The starting design is a 66-residue minibinder that lays two helices against an EAL domain-containing protein from Burkholderiaceae.

Target: MINHSVSELLELASSHPQLAGALQASGDGVEAHAHGVGMSSEYLAIYDLASYASAAPAMSGVGEFGDEVGFEAKLRVRDEATGKILSLADLFATLRDDQQIVSLDRLARTLHAINFFGTHRNGLLFLNVHERLLKSVRYDHGRYFSLVLLSFGLNPGRIVIEIPEAASAHKTFLGYLTKSYQSYGFKVAGNLSNAGQIIAAADSRLDFVKIDTSAAIRDSMVKPLVGYANRLKVPLIFKRIRDEAQFRVLRQYDVRYVEGEYLSTLAADSPGPHDLSEWL

Starting binder: MTIEELEREVMKETMKIINILFELQDNPDLSKEERELVEKAKKKAIKIFKELDEIFEKLKKLEEER

A model of the two together, with the target as the first chain:
């Protein structure tokens, strides 16, 4: 694989009219500027706990909690007039039409890809897609982004498209979206809310399922969800782990894949890369 | 059989080839010569994918005009 630098990827991006002028070098990475906001990438690690029981936590290619399966990109938004950090929901609420939302959502995914691959991160890149983009684009979902990535010499098979809960709740739409993105070379994750949705989504052939940890614990569903995911042979990620108590519950039930800010806090407190504590 | 249905099948199969070539390129046992051949094949497959995308756009326009 040719490993382009950030600067090489930025140069390739300048040849795309929808991207030209919106992306700028910033430190070791790139930022985007559109609609009065500055945008940057943050990444949240996803771990495979199967290797966590190893006595050698510093094994080559193994993170503190086991193998890093990949990273979910998070968009950090700054109001350029005030310098204030905005939530993603607030940003999208101010956009007037679907074309602005589609344009911004596409820009954000390209931003994350350049920062991820240009800095040579390993594993899969998990990228969110806005529900209004999914509803406003016809039936060739993934075509645009796959063409962009291939023009950069990047492999779409290293990207997992995360379908938001609102879209994942519609079985037929989820099935269509999964097939469409997979046809353009992506892997697909569904953000699902309960066991019934996991069972209903079996025919969709998702590459991953993501479930909120607090909801799973509240509903006493951790063990059943692991059981259903195993029978369906779909990897199940427990997201948004907030504290040690939640983490202990998940470990009690042989959970494999985990994501959450609590894990980032533990990584920051261990001997080693203390610079990571600045990001979250 | 619609142009749209044909496009989806052709683009899907072309992407499978591209994904296999990416996977082959990551093989640590490749020689320098083998890496160059795989890179060449990958570039050709990506070019075909881009050209098919353009061709299917034109075919869909012609179908609409009928």
């Amino acid at each position: 694989m040719i490993n382009h630098s950030v600067s090489e990827l930025l140069e390739l991006a300048s040849s795309h009219p929808q991207l030209a002028g919106a992306l700028q070098a910033s430190g070791d990475g790139v930022e985007a500027h559109a609609h009065g906001v500055g945008m940057s990438s943050e990444y949240l690690a996803i771990y495979d706990l199967a290797s966590y029981a190893s006595a050698a936590p510093a094994m080559s290619g193994v993170g503190e909690f086991g193998d890093e399966v990949g990273f979910e990109a998070k968009l950090r938004v700054r109001d350029e007039a005030t310098g204030k950090i905005l939530s993603l929901a607030d940003l999208f609420a101010t956009l007037r039409d679907d074309q602005q939302i589609v344009s911004l959502d596409r820009l954000a995914r390209t931003l994350h890809a350049i920062n991820f691959f240009g800095t040579h991160r390993n594993g899969l890149l998990f990228l969110n897609v806005h529900e209004r983009l999914l509803k406003s684009v016809r039936y060739d979902h993934g075509r645009y982004f796959s063409l962009v990535l291939l023009s950069f010499g990047l492999n779409p098979g290293r990207i997992v498209i995360e379908i938001p809960e609102a879209a994942s709740a519609h079985k037929t739409f989820l099935g269509y979206l999964t097939k469409s993105y997979q046809s353009y070379g992506f892997k697909v994750a569904g953000n699902l809310s309960n066991a019934g949705q996991i069972i209903a989504a079996a025919d969709s052939r998702l590459d991953f399922v993501k479930i909120d940890t607090s909801a799973a614990i509240r509903d006493s569903m951790v063990k059943p969800l692991v059981g259903y995911a195993n029978r369906l042979k779909v990897p199940l990620i427990f997201k948004r782990i907030r504290d040690e108590a939640q983490f202990r519950v998940l470990r009690q039930y042989d959970v494999r894949y985990v994501e959450g800010e609590y894990l980032s806090t533990l990584a920051a407190d261990s001997p080693g890369p203390h610079d990571l504590s600045e990001w979250l | 059989m619609t142009i749209e249905e044909l496009e989806r099948e052709v683009m899907k199969e072309t992407m499978k080839i591209i994904n296999i070539l990416f996977e082959l390129q990551d093989n640590p046992d490749l020689s320098k010569e083998e890496r160059e051949l795989v890179e060449k094949a990958k570039k050709k497959a990506i070019k075909i994918f881009k050209e098919l995308d353009e061709i299917f756009e034109k075919l869909k326009k012609l179908e609409e005009e009928r």

The binder's Met15, Ile18 and Phe22 (first helix) and Ile46 and Phe49 (second helix) gather around target Leu150. On one side, binder Glu7 and Asp53 form salt bridges with target Arg143; on the other, the binder meets the target's Met1 and Ile2. Every structure and binding outcome here is computed, not measured.

The first candidate is E4K+K42R. Predicted verdict: gain. Binder Glu4 hydrogen-bonds to target Tyr139, whereas Lys4 has no stable partner, and the new Arg42 only grazes target Ile2 and Gly153. The benefit may be indirect: binder Met15, Phe22 and Gln25 pick up packing, and Lys60 no longer sits by the like-charged target Arg143. This becomes the incumbent, on which the next swaps are made.

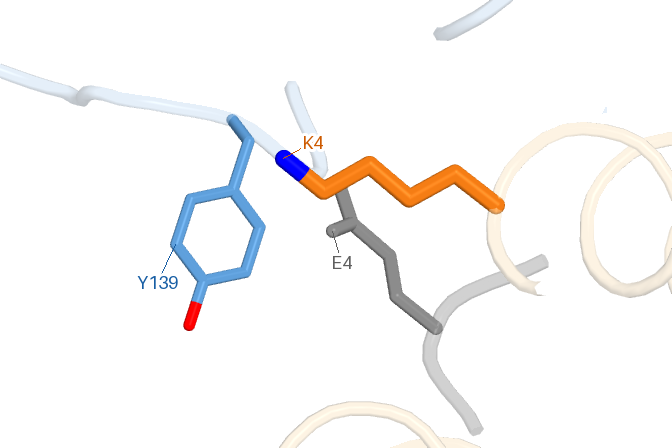
E4K near target Tyr139, with the old side chain gray, the new one orange and target residues blue. Dashes in these pictures mark polar contacts in a single prediction; the description keeps to bonds found in a majority of the models.

The modelled interaction between the target and the E57L+K60G variant is essentially unaffected, so the incumbent stays. Leu57 replaces a glutamate uncomfortably near target Asp140 and rests against target Arg143, while Gly60 gives up light contact with target Tyr139 and Asp140. The effects may offset each other, particularly as glycine tends to destabilize helices.

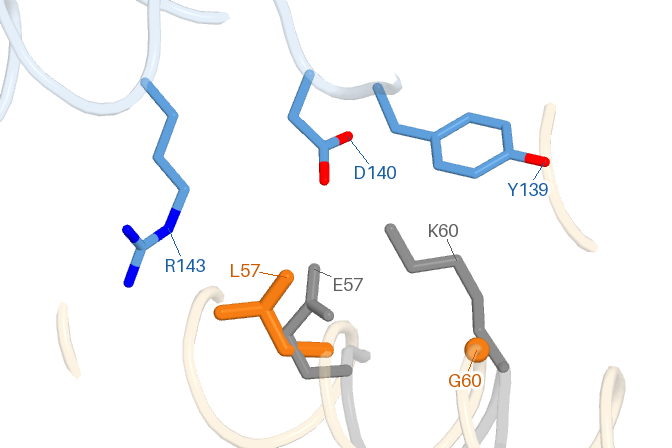
E57L+K60G beside target Tyr139, Asp140 and Arg143.

Next is the binder carrying F22Y+I46T, which underperforms the incumbent in predicted binding. Binder Phe22 nestles among target Ile2, Leu150, Gly153, Leu154 and Asn155, and binder Ile46 also touches that Leu150. The variant cannot be placed reliably. Both swaps bring hydroxyls into largely nonpolar packing, so either could be responsible.

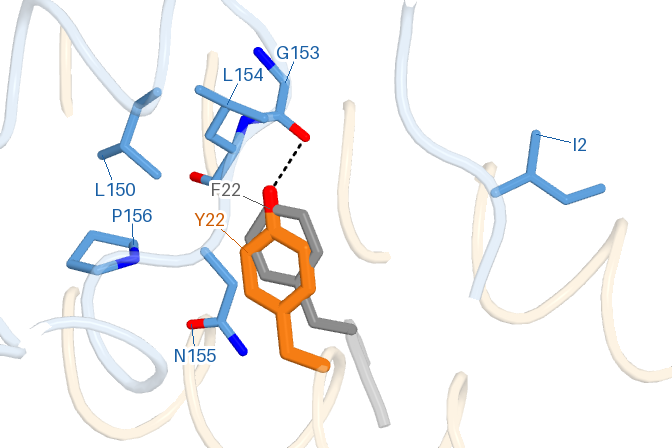
F22Y among target Ile2, Leu150 and Gly153 through Pro156.

With F22M+D26L, the expected affinity for the target falls, and no trustworthy bound arrangement emerges. Methionine is hydrophobic but lacks the flat ring of Phe22, and leucine cannot reproduce the hydrogen bond from binder Asp26 to the backbone of target Met1. Either loss could matter.

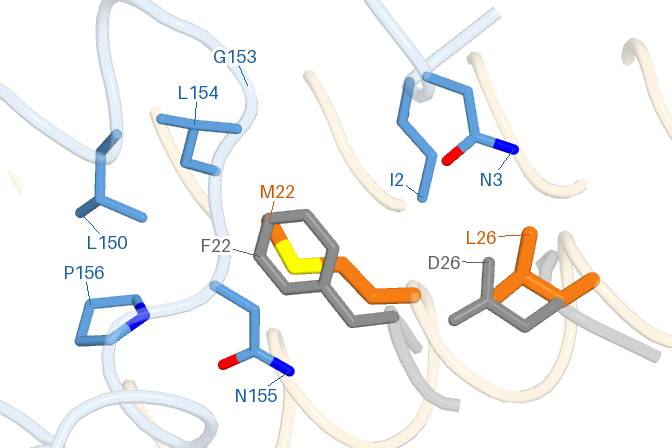
F22M+D26L near target Ile2, Asn3, Leu150 and Gly153 through Pro156.

Then comes N27V+P28L. Computed verdict: neutral. Both positions lie in the binder's connecting loop and have no lasting contact with the target before or after, so the new hydrophobic groups apparently have nothing to cover. Binder Gln25 also lets go of target Ile2. Neither swap is kept.

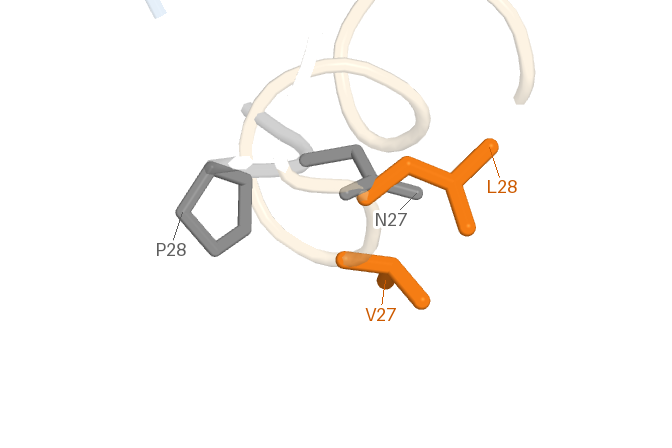
N27V+P28L, with the old binder overlaid on the new pose and no target residue close enough to draw.

The predicted interaction between the target and the D29K+E57Q variant benefits, and both swaps carry forward. Loop position 29 stays clear of the target. On the second helix, Gln57 removes a negative charge near target Asp140 and leans on target Arg143. Relieved repulsion is a plausible explanation, though E57Q is not tested alone.

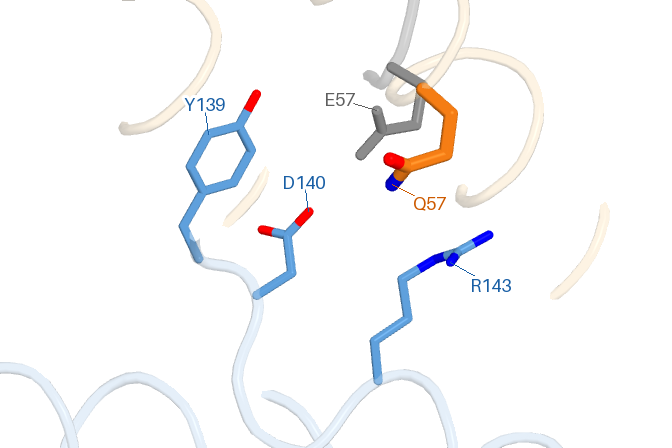
E57Q beside target Tyr139, Asp140 and Arg143.

The binder carrying F22E+D26Q falls far short of the incumbent in modelled binding. Glu22 hydrogen-bonds to target Asn155 but loses the ring's packing against Gly153 and Leu154. Gln26 drops the contact with target Met1, and binder Ile18 comes away from target Leu150. A new hydrogen bond seems poor compensation for so much lost packing.

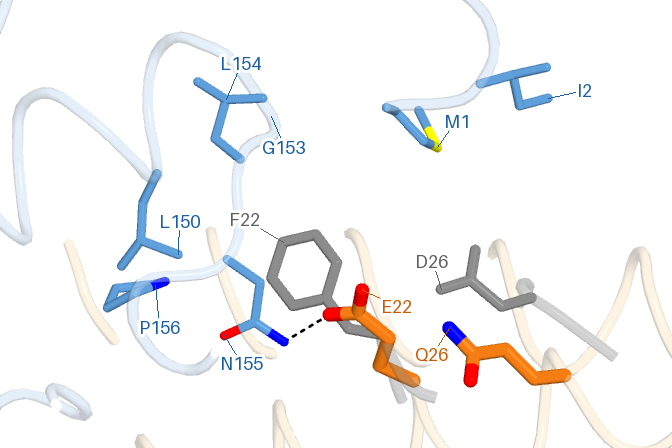
F22E+D26Q near target Met1, Ile2, Leu150 and Gly153 through Pro156.

With F22K+K60R, predicted affinity drops sharply. Lys22 merely brushes target Met1 and Asn155, instead of covering the target loop as phenylalanine does. Binder Lys60 has a salt bridge to target Asp140 in the incumbent, but Arg60 ends up near the positive target Arg143. The whole binder shifts, so the damage may extend beyond these sites.

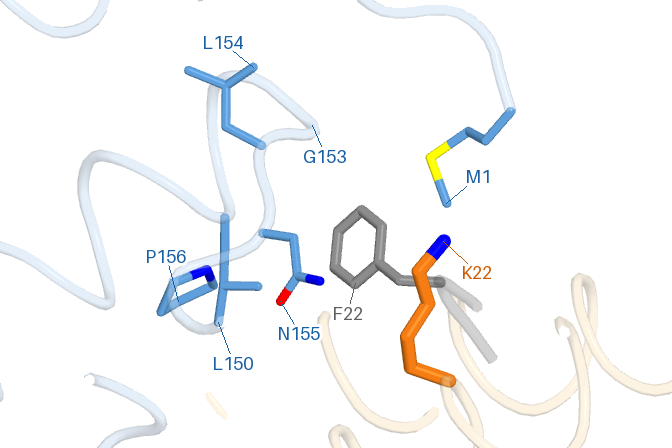
F22K near target Met1, Leu150 and Gly153 through Pro156.

On to D26I+R35F. Predicted verdict: neutral. Ile26 lies against target Met1, as the aspartate does, and Phe35 makes fuller contact with that methionine than arginine manages. Extra hydrophobic cover at this possibly mobile chain end appears to buy little, and the incumbent stands.

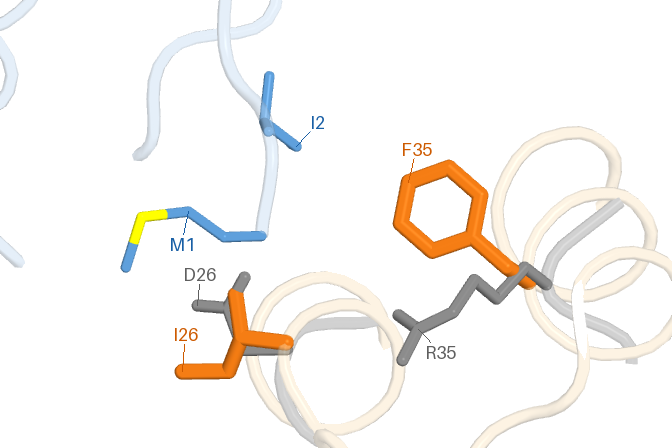
D26I+R35F beside target Met1 and Ile2.

The computed interaction with the target is about the same for the T14N+V38L variant. Neither helical position engages the target, with the old side chain or the new. A hydrogen bond appears between binder Gln57 and target Asp140 without evident benefit, and the pair is dropped.

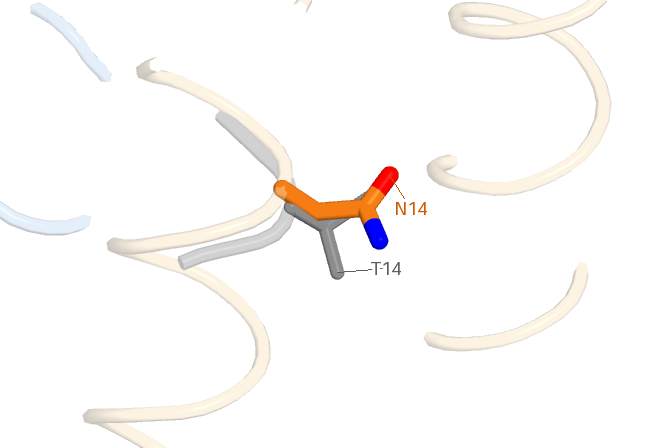
T14N, with no target residue near enough to draw.

The candidate carrying I18L+D26H roughly matches the incumbent in predicted binding and does not replace it. Leu18 keeps isoleucine's contact with target Leu150, suggesting that either aliphatic shape fits. His26 only skims target Met1 and Ile2. Added contacts elsewhere, including a hydrogen bond from binder Asn19 to target Asn155, bring no net advantage.

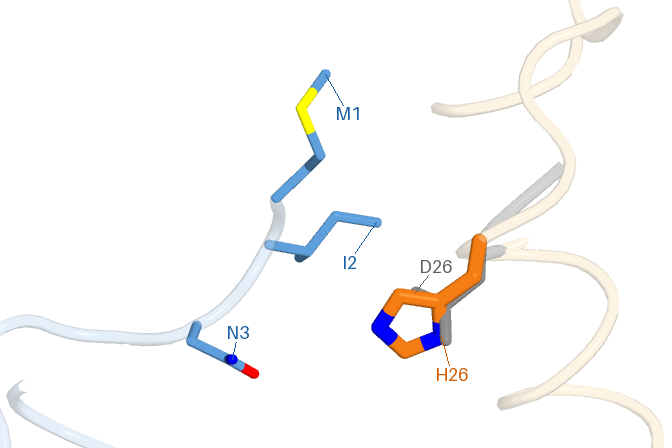
D26H near target Met1, Ile2 and Asn3.

With K4E+E64V, expected affinity stays about where it was, and the incumbent remains. Restoring Glu4 exchanges the lysine's current packing against target Tyr139 for a place near the like-charged Asp140, while binder position 64 stays out of contact. This hints that lysine at position 4 is dispensable, at least in this background.

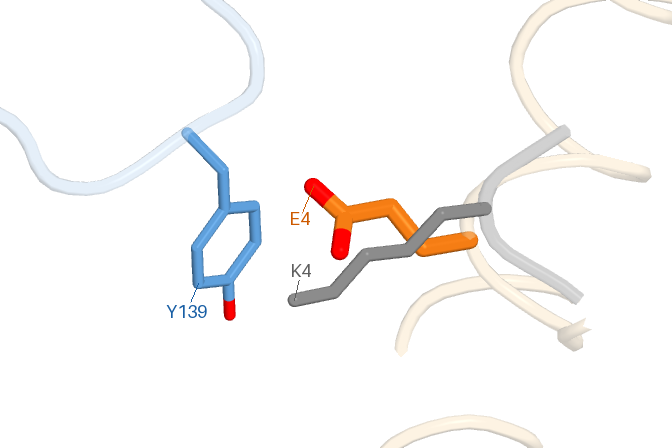
K4E near target Tyr139.

Next up is E7V+D53Y. Modelled verdict: loss. Val7 removes an acid near target Asp140, but also a hydrogen bond to target Tyr184. Tyr53 hydrogen-bonds to target Asp140 and Arg143 at the price of aspartate's salt bridge to that arginine. Losing the charge pair may contribute, as may reduced packing by binder Met15 and Ile18.

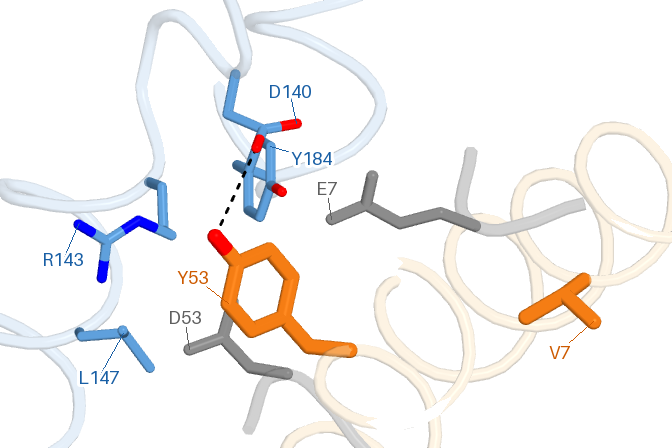
E7V+D53Y among target Asp140, Arg143, Leu147 and Tyr184.

The predicted interaction between the target and the F22T+R42Q variant suffers badly, with no dependable pose to inspect. Threonine is probably too small and polar to replace the ring across target Gly153, Leu154 and Asn155. Binder Arg42 has only a glancing contact with target Gly153, making position 22 the likelier cause.

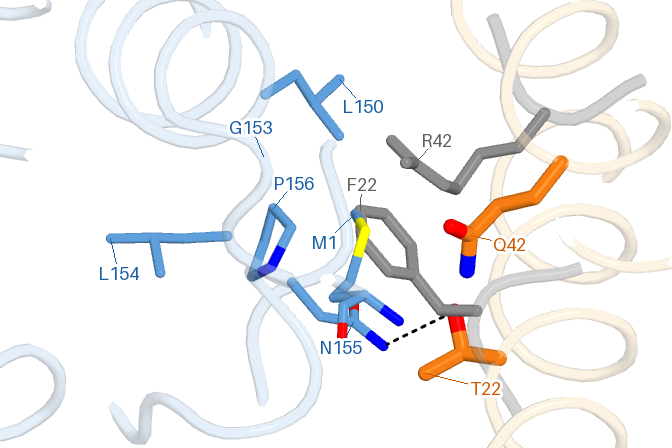
F22T+R42Q near target Met1, Leu150 and Gly153 through Pro156.

Now take the binder carrying K12P+D26E, which outperforms the incumbent in computed binding and replaces it. Where Asp26 rests against target Met1, the longer Glu26 hydrogen-bonds to the backbone of target Ile2, so reach may help. Pro12 retains lysine's contact with target Ser183, although proline usually strains a helix. Binder Asn19 and Asp53 also gain contacts with target Asn155 and Leu147, respectively. Neither swap can be credited alone.

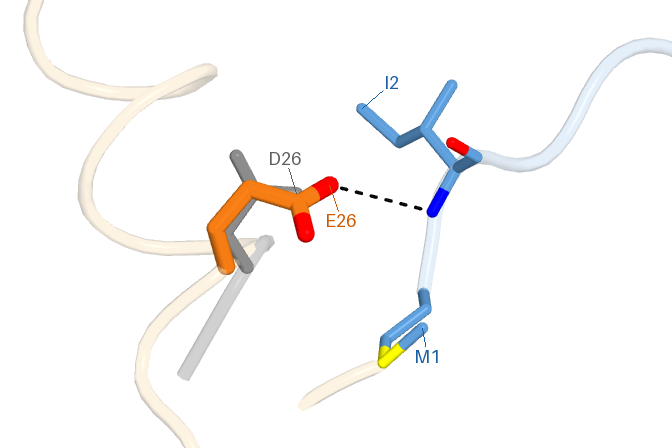
D26E beside target Met1 and Ile2.

With I20T+F49Y, predicted affinity rises, and both swaps are kept. Binder position 20 makes no persistent target contact either way. Tyr49 preserves the ring's packing against target Leu147 and Leu150 but loses Tyr184, while binder Glu26 settles against target Ile2. These contacts do not clearly explain the gain.

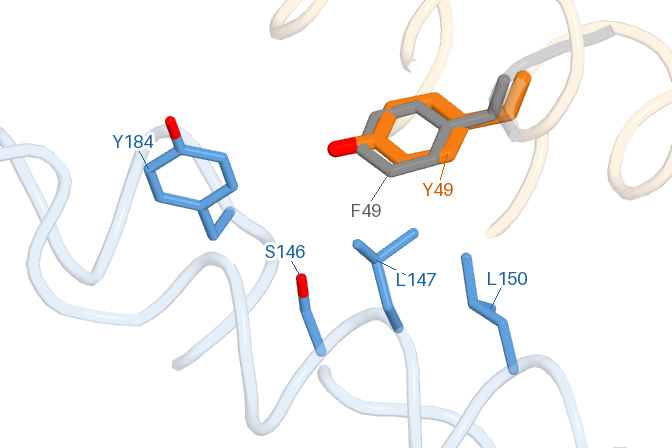
F49Y among target Ser146, Leu147, Leu150 and Tyr184.

That candidate is the best overall, carrying E4K+K12P+I20T+D26E+D29K+K42R+F49Y+E57Q. It is predicted to bind far better than the starting design, with a confidently modelled interface.

Final binder: MTIKELEREVMPETMKIINTLFELQENPKLSKEERELVEKARKKAIKIYKELDEIFQKLKKLEEER

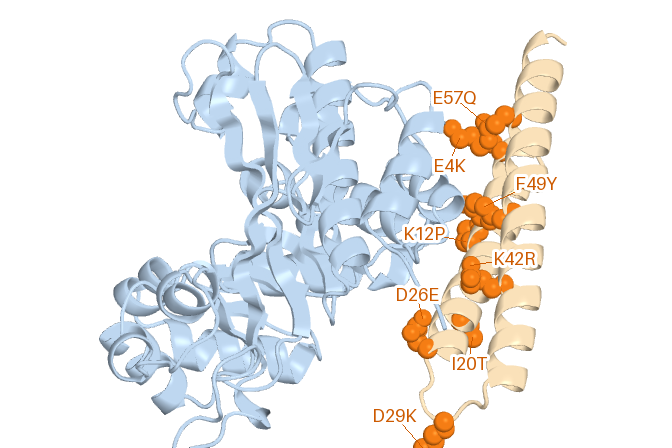
The final complex, with the target pale blue, the binder pale orange and side chains that differ from the start as orange spheres.

For this target, the predictions favor a hydrophobic center around its Leu150, supplied by binder Met15, an aliphatic residue at 18, Ile46 and an aromatic ring at 49, tyrosine in the best design. Beside these, they favor keeping Phe22 against the target loop from Gly153 to Asn155. Every candidate replacing it fares worse, especially those with glutamate, lysine or threonine, although each also carries a second swap.

Around that center, the predictions favor matched polar groups. Binder Asp53 pairs with target Arg143, binder Lys60 pairs with target Asp140, and a neutral Gln57 sits between them. Binder Asn19 hydrogen-bonds to target Asn155, and binder Glu26 reaches the backbone of target Ile2. Avoid trading central packing or the Asp53 salt bridge for new hydrogen bonds, be wary of like charges near the target's Asp140 and Arg143, and expect little from extra hydrophobic bulk in the binder's loop or against target Met1.